# Designing a minibinder against a Bacillota acyltransferase

The target was an acyltransferase from Bacillota, possibly a single domain of it: MNSYSSITVKNNVQIGYNVMFGENVHVYDHNHIFTNKTMPFSRQGYKLKKVSIGDNCWIGTGTVILGGAQIGNNCVVGANCIIDFHIPDNSIVKNNSELRIEKINFK

The starting minibinder was: GEPLVLSPEGVAVDDQDRAVFRNDPRAAIPVVSHSGTVERNGKRLVTRAELDADLVDKADPSQRNHFRLIFEVDPGMINQ

The predicted pose of the binder on its target:
Amino acid sequence: MNSYSSITVKNNVQIGYNVMFGENVHVYDHNHIFTNKTMPFSRQGYKLKKVSIGDNCWIGTGTVILGGAQIGNNCVVGANCIIDFHIPDNSIVKNNSELRIEKINFK
Amino acid sequence: GEPLVLSPEGVAVDDQDRAVFRNDPRAAIPVVSHSGTVERNGKRLVTRAELDADLVDKADPSQRNHFRLIFEVDPGMINQ
């Protein structure tokens, strides 16, 4: 199987000019809902949030871009990042995060 | 220039099976495979496409980014 990047669109994905993708980058403009205790996870649907990537960006190998990501111009996103937030223009993003465990707030 | 905008309708393909973005046929990208074809407003759209995009190091053309474009229509959730 070839190394694939993918863009799955349920809402809106905008990508500027001269954007480079590494291998195995995945873009989703939606996040799975999991907070309804009365339904299986597979039936809870999606929260749609648009994604934007500005001009002259490099998206590193293995990075997942999720709904709500707003990447500015001239950004370098390092390998194996998870992005669902705003990144200002001219930024370098590196994955140095520790893993966190939080409880689900069921509604 | 205008950004590439992807929406649940799919991506337009021309008579030579190239994905046409930004209404610019000079920047059209050959489609390796596609499915989910719909015709709207005189345009042939595909909702699944594999693209052999030249988005990685051009000094080694064997290093290609294969993109899977997947457009999932949800009428209640489609961007207006």

All structures were predicted, and every effect on binding was computed from their interfaces rather than measured.

## Strand 1 and the surrounding scaffold

The first design changed binder proline 30 to arginine, and predicted affinity increased greatly. Neither side chain, on strand 4, made a steady target contact. Elsewhere, binder Pro3, Leu6 and Leu55 gained packing against target Gln14, Val13 and Phe21, respectively, while some other packing disappeared. Proline lacks a backbone NH and fits poorly in strands, so its removal may have helped indirectly by regularizing the sheet. This design became the current lead.

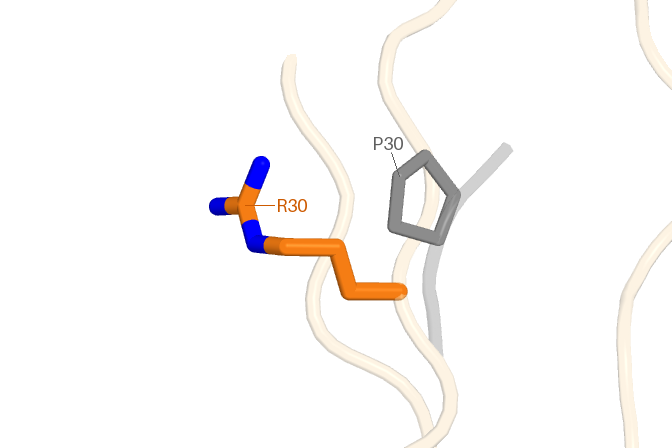
Proline 30 to arginine, with no target residue near enough to draw; close-ups show old side chains in gray, new ones in orange and target residues in blue. Each close-up shows one of several predicted models, with close polar atoms joined by dashes; the text counts only contacts that most of the models share.

Mutating leucine 4 to serine, proline 8 to leucine and isoleucine 78 to methionine gave a design that ranked much worse. Leu4 had paired its backbone with target Ile15, Pro8 had rested against target Lys10 and Asn11, and Ile78 had only grazed the target. No reliable complex was predicted, and the responsible mutation could not be singled out.

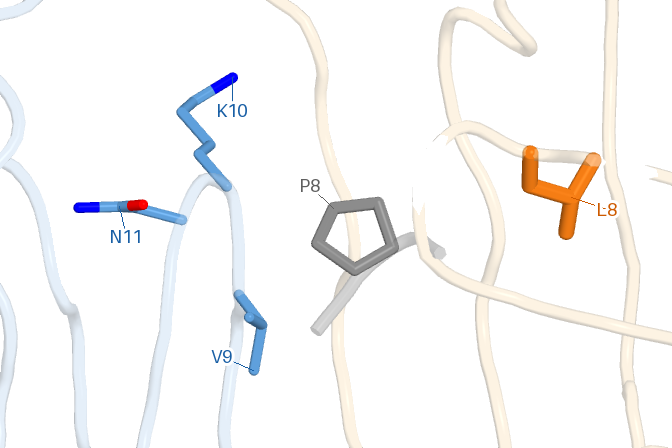
Proline 8 to leucine, overlaid on the earlier pose beside target Val9, Lys10 and Asn11.

With proline 3 to isoleucine, leucine 6 to valine and glutamine 80 to tyrosine, predicted affinity was far lower. Pro3 and Gln80 had touched target Gln14 and Lys47, while Leu6 had packed against target Ile7 and Val13. The shorter valine might have underfilled that hydrophobic patch, but the mutations came together and the binding mode was uncertain.

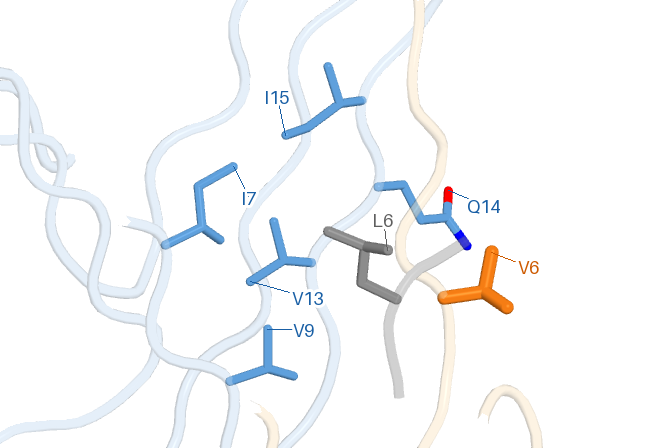
Leucine 6 to valine among target Ile7, Val9, Val13, Gln14 and Ile15.

A design combining proline 8 to isoleucine, aspartate 57 to leucine and phenylalanine 71 to tyrosine was markedly inferior by the score. Besides replacing Pro8, it altered a residue that had contacted target Tyr17 and Asn18, and added a hydroxyl to the ring lying on target Val9. Any of these could explain why it docked unconvincingly.

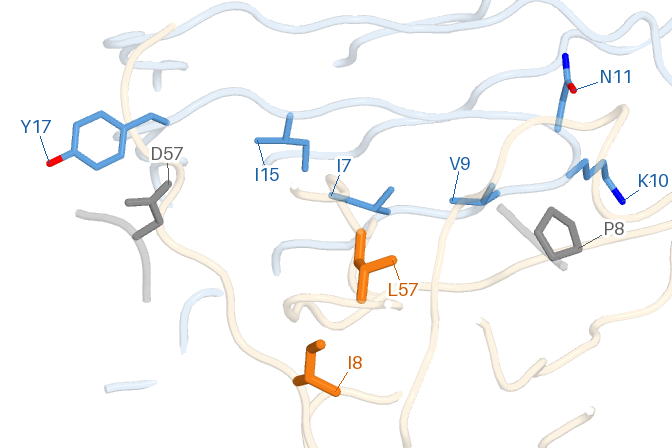
Aspartate 57 to leucine and proline 8 to isoleucine, overlaid on the earlier pose near target Lys10, Asn11 and Tyr17.

Serine 7 to threonine, serine 33 to alanine and leucine 45 to glutamate together increased predicted affinity. Ser7 had only brushed the target, whereas threonine, with its extra methyl group, packed against target Asn12. Positions 33 and 45 made no steady contact before or after. Binder Ile29 also gained packing on target Tyr17, and the Asp57 and Gln63 side chains formed hydrogen bonds with target Asn18, although some packing elsewhere was lost. No single mutation could be credited, and all three were carried forward in the current lead.

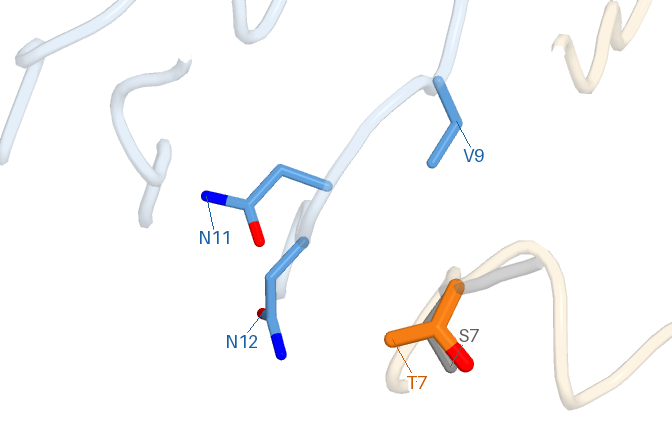
Serine 7 to threonine beside target Val9, Asn11 and Asn12.

Proline 8 to valine, made alone, sharply decreased predicted affinity. The contact with target Lys10 gave way to an uncertain binding mode. Leucine and isoleucine here had accompanied similar results, suggesting that the loop after strand 1 needed proline's constrained backbone more than hydrophobic bulk.

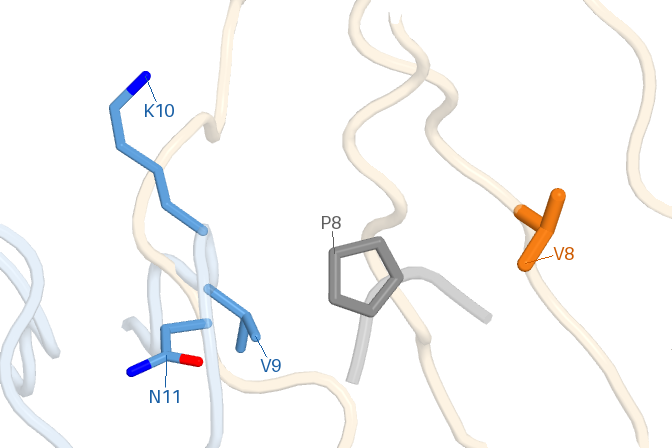
Proline 8 to valine, overlaid on the earlier pose beside target Val9, Lys10 and Asn11.

## The surface around target Asn18

Changing threonine 7 to serine, aspartate 57 to methionine and glutamine 63 to isoleucine made the design rank far worse. Ser7 gave up the packing on target Asn12. Met57 lay against target Asn18 and Val19, and Ile63 against target Met20, but neither kept its predecessor's hydrogen bond to Asn18. Nonpolar packing was apparently a poor substitute here.

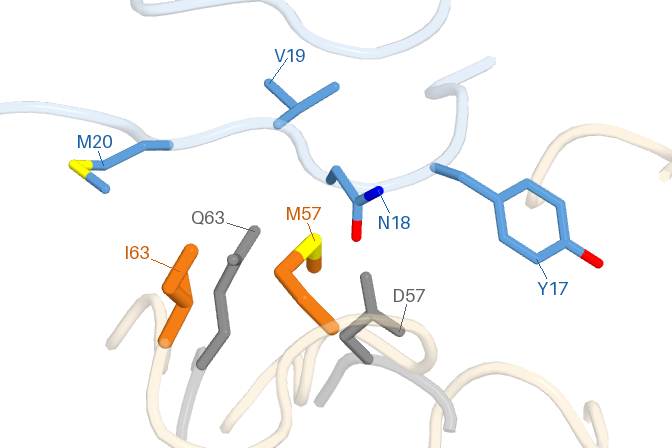
Glutamine 63 to isoleucine and aspartate 57 to methionine beside target Tyr17, Asn18, Val19 and Met20.

Aspartate 57 to methionine by itself also left predicted affinity much lower. Methionine could not reproduce the carboxylate's hydrogen bond to the backbone of target Asn18, and no dependable complex emerged. Position 57 therefore seemed to need a polar side chain.

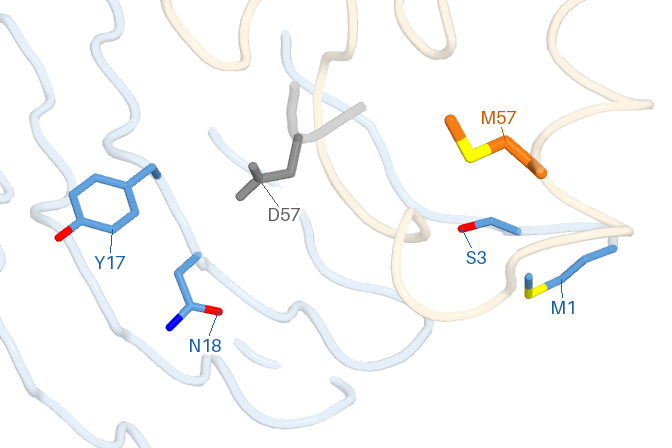
Aspartate 57 to methionine, overlaid on the earlier pose near target Met1, Ser3, Tyr17 and Asn18.

For threonine 7 to serine, aspartate 57 to glutamine and asparagine 65 to phenylalanine, predicted affinity was essentially unchanged. Gln57 hydrogen bonded to the backbone of target Asn18 and Val19, suggesting that polarity mattered more than charge. Phe65 traded asparagine's hydrogen bonds to the backbone of target Val19 and Phe21 for packing on Met20, still touching Phe21. Ser7 again made only glancing contact. Gains may have offset losses, and the current lead was retained.

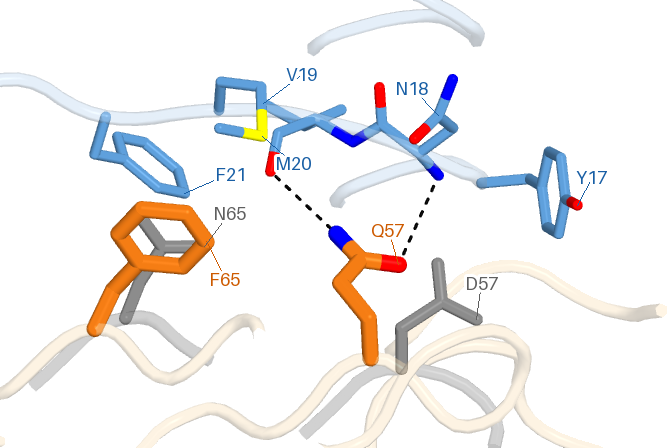
Asparagine 65 to phenylalanine and aspartate 57 to glutamine along target Tyr17 to Phe21.

## Strand 6 and the flanking positions

The design with leucine 4 to proline, leucine 55 to methionine and phenylalanine 71 to methionine was far inferior by the score. Leu55 had hardly reached the target, but Phe71 had covered target Val9, and Leu4 had paired with the backbone of target Ile15. Proline could have disrupted that pairing, although the unreliable complex left the cause open.

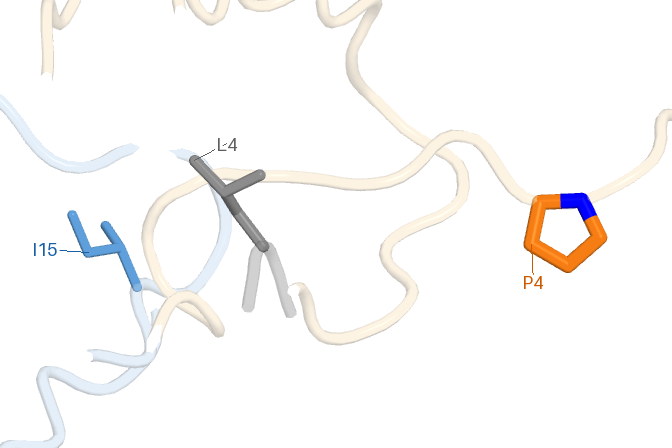
Leucine 4 to proline, overlaid on the earlier pose beside target Ile15.

When phenylalanine 71 to valine was the only mutation, predicted affinity decreased steeply. The smaller side chain scarcely reached target Val9, and binder Asn65 lost its hydrogen bond to the backbone of target Phe21. New contacts from binder Arg26 to target Ile15, Gly16 and Tyr17 did not compensate. Given the tyrosine and methionine results, the site probably favored a large, nonpolar ring.

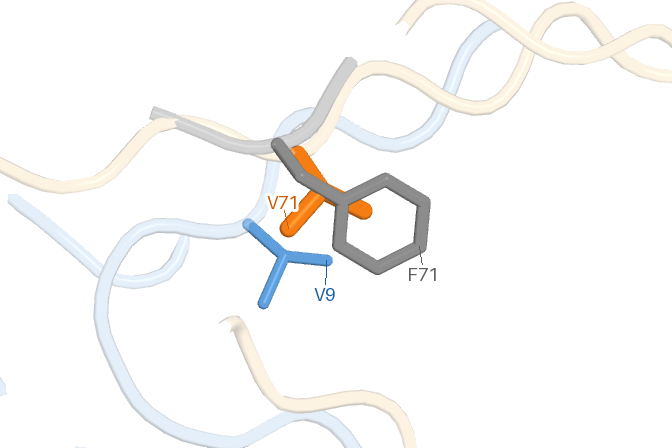
Phenylalanine 71 to valine opposite target Val9.

Threonine 7 to serine, asparagine 23 to proline and glycine 42 to alanine produced a design that ranked about level with the current lead, which was kept. Loop positions 23 and 42 had no steady target contact in either form. The packing on target Asn12 disappeared, as did binder Gln63's hydrogen bond to target Asn18 and binder Glu72's salt bridge to target Lys10, so none seemed indispensable.

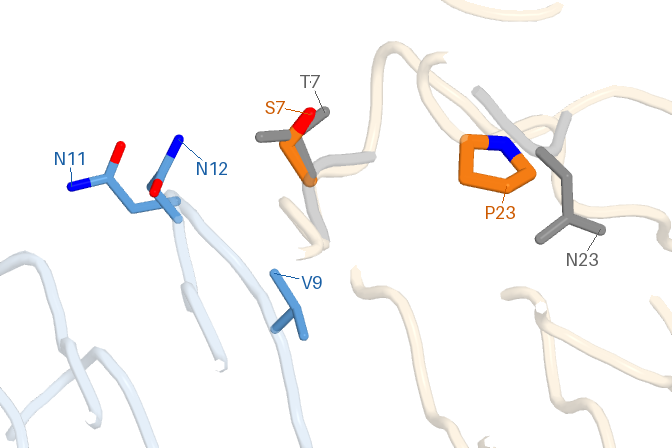
Threonine 7 to serine and asparagine 23 to proline, with target Val9, Asn11 and Asn12.

After mutation of asparagine 65 to tyrosine, predicted affinity was much lower. The ring packed on target Met20 and Phe21 but replaced the hydrogen bonds to the target backbone, and binder His66 lost its bond to target Ser3. Phenylalanine had made the same exchange at position 65 with no net cost, so either tyrosine's hydroxyl was unwelcome or the accompanying mutations, perhaps Gln57, had compensated.

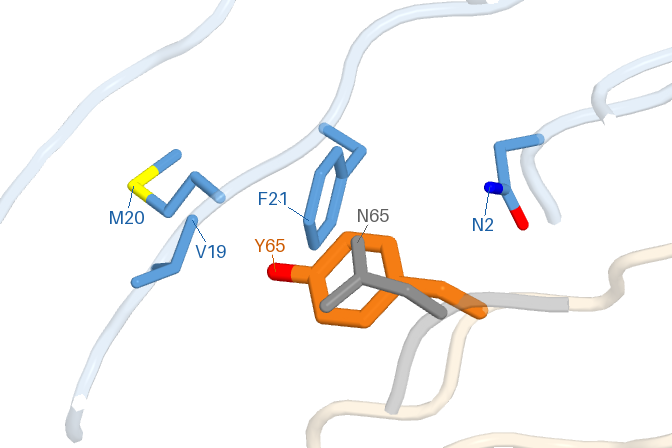
Asparagine 65 to tyrosine near target Asn2, Val19, Met20 and Phe21.

Glutamate 72 to isoleucine ranked far worse. Isoleucine kept the backbone pairing with target Val9 and packed on Thr8 and Lys10, but could not form the salt bridge to Lys10. An acidic residue plausibly suited the neighboring lysine better, yet the previous loss of that bridge had been tolerated, so the contacts explained the result only partly.

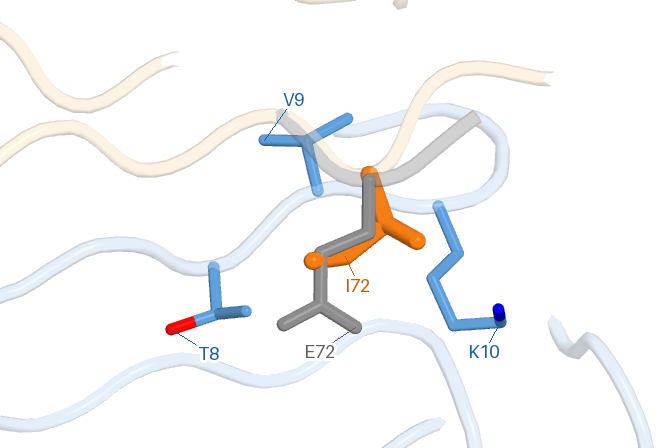
Glutamate 72 to isoleucine beside target Thr8, Val9 and Lys10.

Phenylalanine 67 to tryptophan caused a large decrease in predicted affinity. Phe67 had nestled against target Ser5, Ser6, Ile7 and Phe21. The bulkier indole may not have fitted there, though no trustworthy complex was available to confirm this.

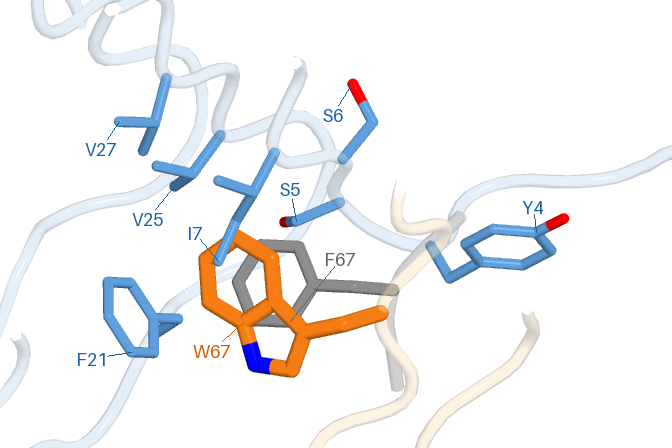
Phenylalanine 67 to tryptophan near target Ser5, Ser6, Ile7 and Phe21.

Combining asparagine 65 to phenylalanine, histidine 66 to tyrosine and arginine 68 to tyrosine was greatly inferior by the score. The original residues had hydrogen bonded to target Val19 and Phe21, to Ser3, and to Ser5 and Ile7, respectively. The binding mode became uncertain, perhaps because the added rings crowded strand 6, but their individual effects were unresolved.

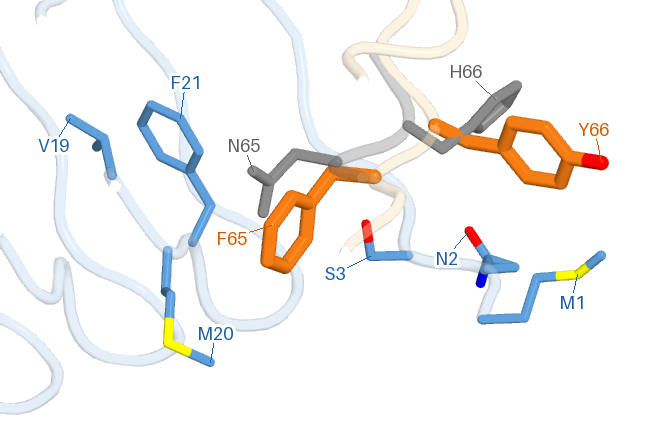
Asparagine 65 to phenylalanine and histidine 66 to tyrosine, overlaid on the earlier pose near target Ser3, Val19, Met20 and Phe21.

## The interface as a whole

The best design carried proline 30 to arginine, serine 7 to threonine, serine 33 to alanine and leucine 45 to glutamate. It ranked far better than the start, with a confidently predicted interface.

Its sequence was: GEPLVLTPEGVAVDDQDRAVFRNDPRAAIRVVAHSGTVERNGKREVTRAELDADLVDKADPSQRNHFRLIFEVDPGMINQ

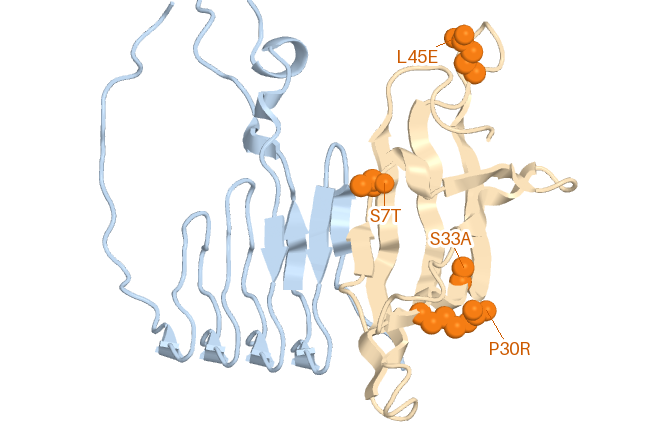
The final complex, with the target pale blue, the binder pale orange and the mutated side chains as orange spheres.

The predictions favored a binder that paired strand 1 with target Val13 and Ile15, and strand 6 with target Ser5, Ile7 and Val9. Binder Leu6, Phe67, Leu69 and Phe71 supplied the hydrophobic packing, with phenylalanine preferred to tryptophan at 67 and to valine at 71. Around this core, the models favored proline at 8, a hydrogen-bonding aspartate or possibly glutamine at 57, asparagine over tyrosine at 65, and glutamate beside target Lys10 at 72. They argued against nonpolar replacements at 57 and 72, and against proline at position 30, even though it lay away from the target.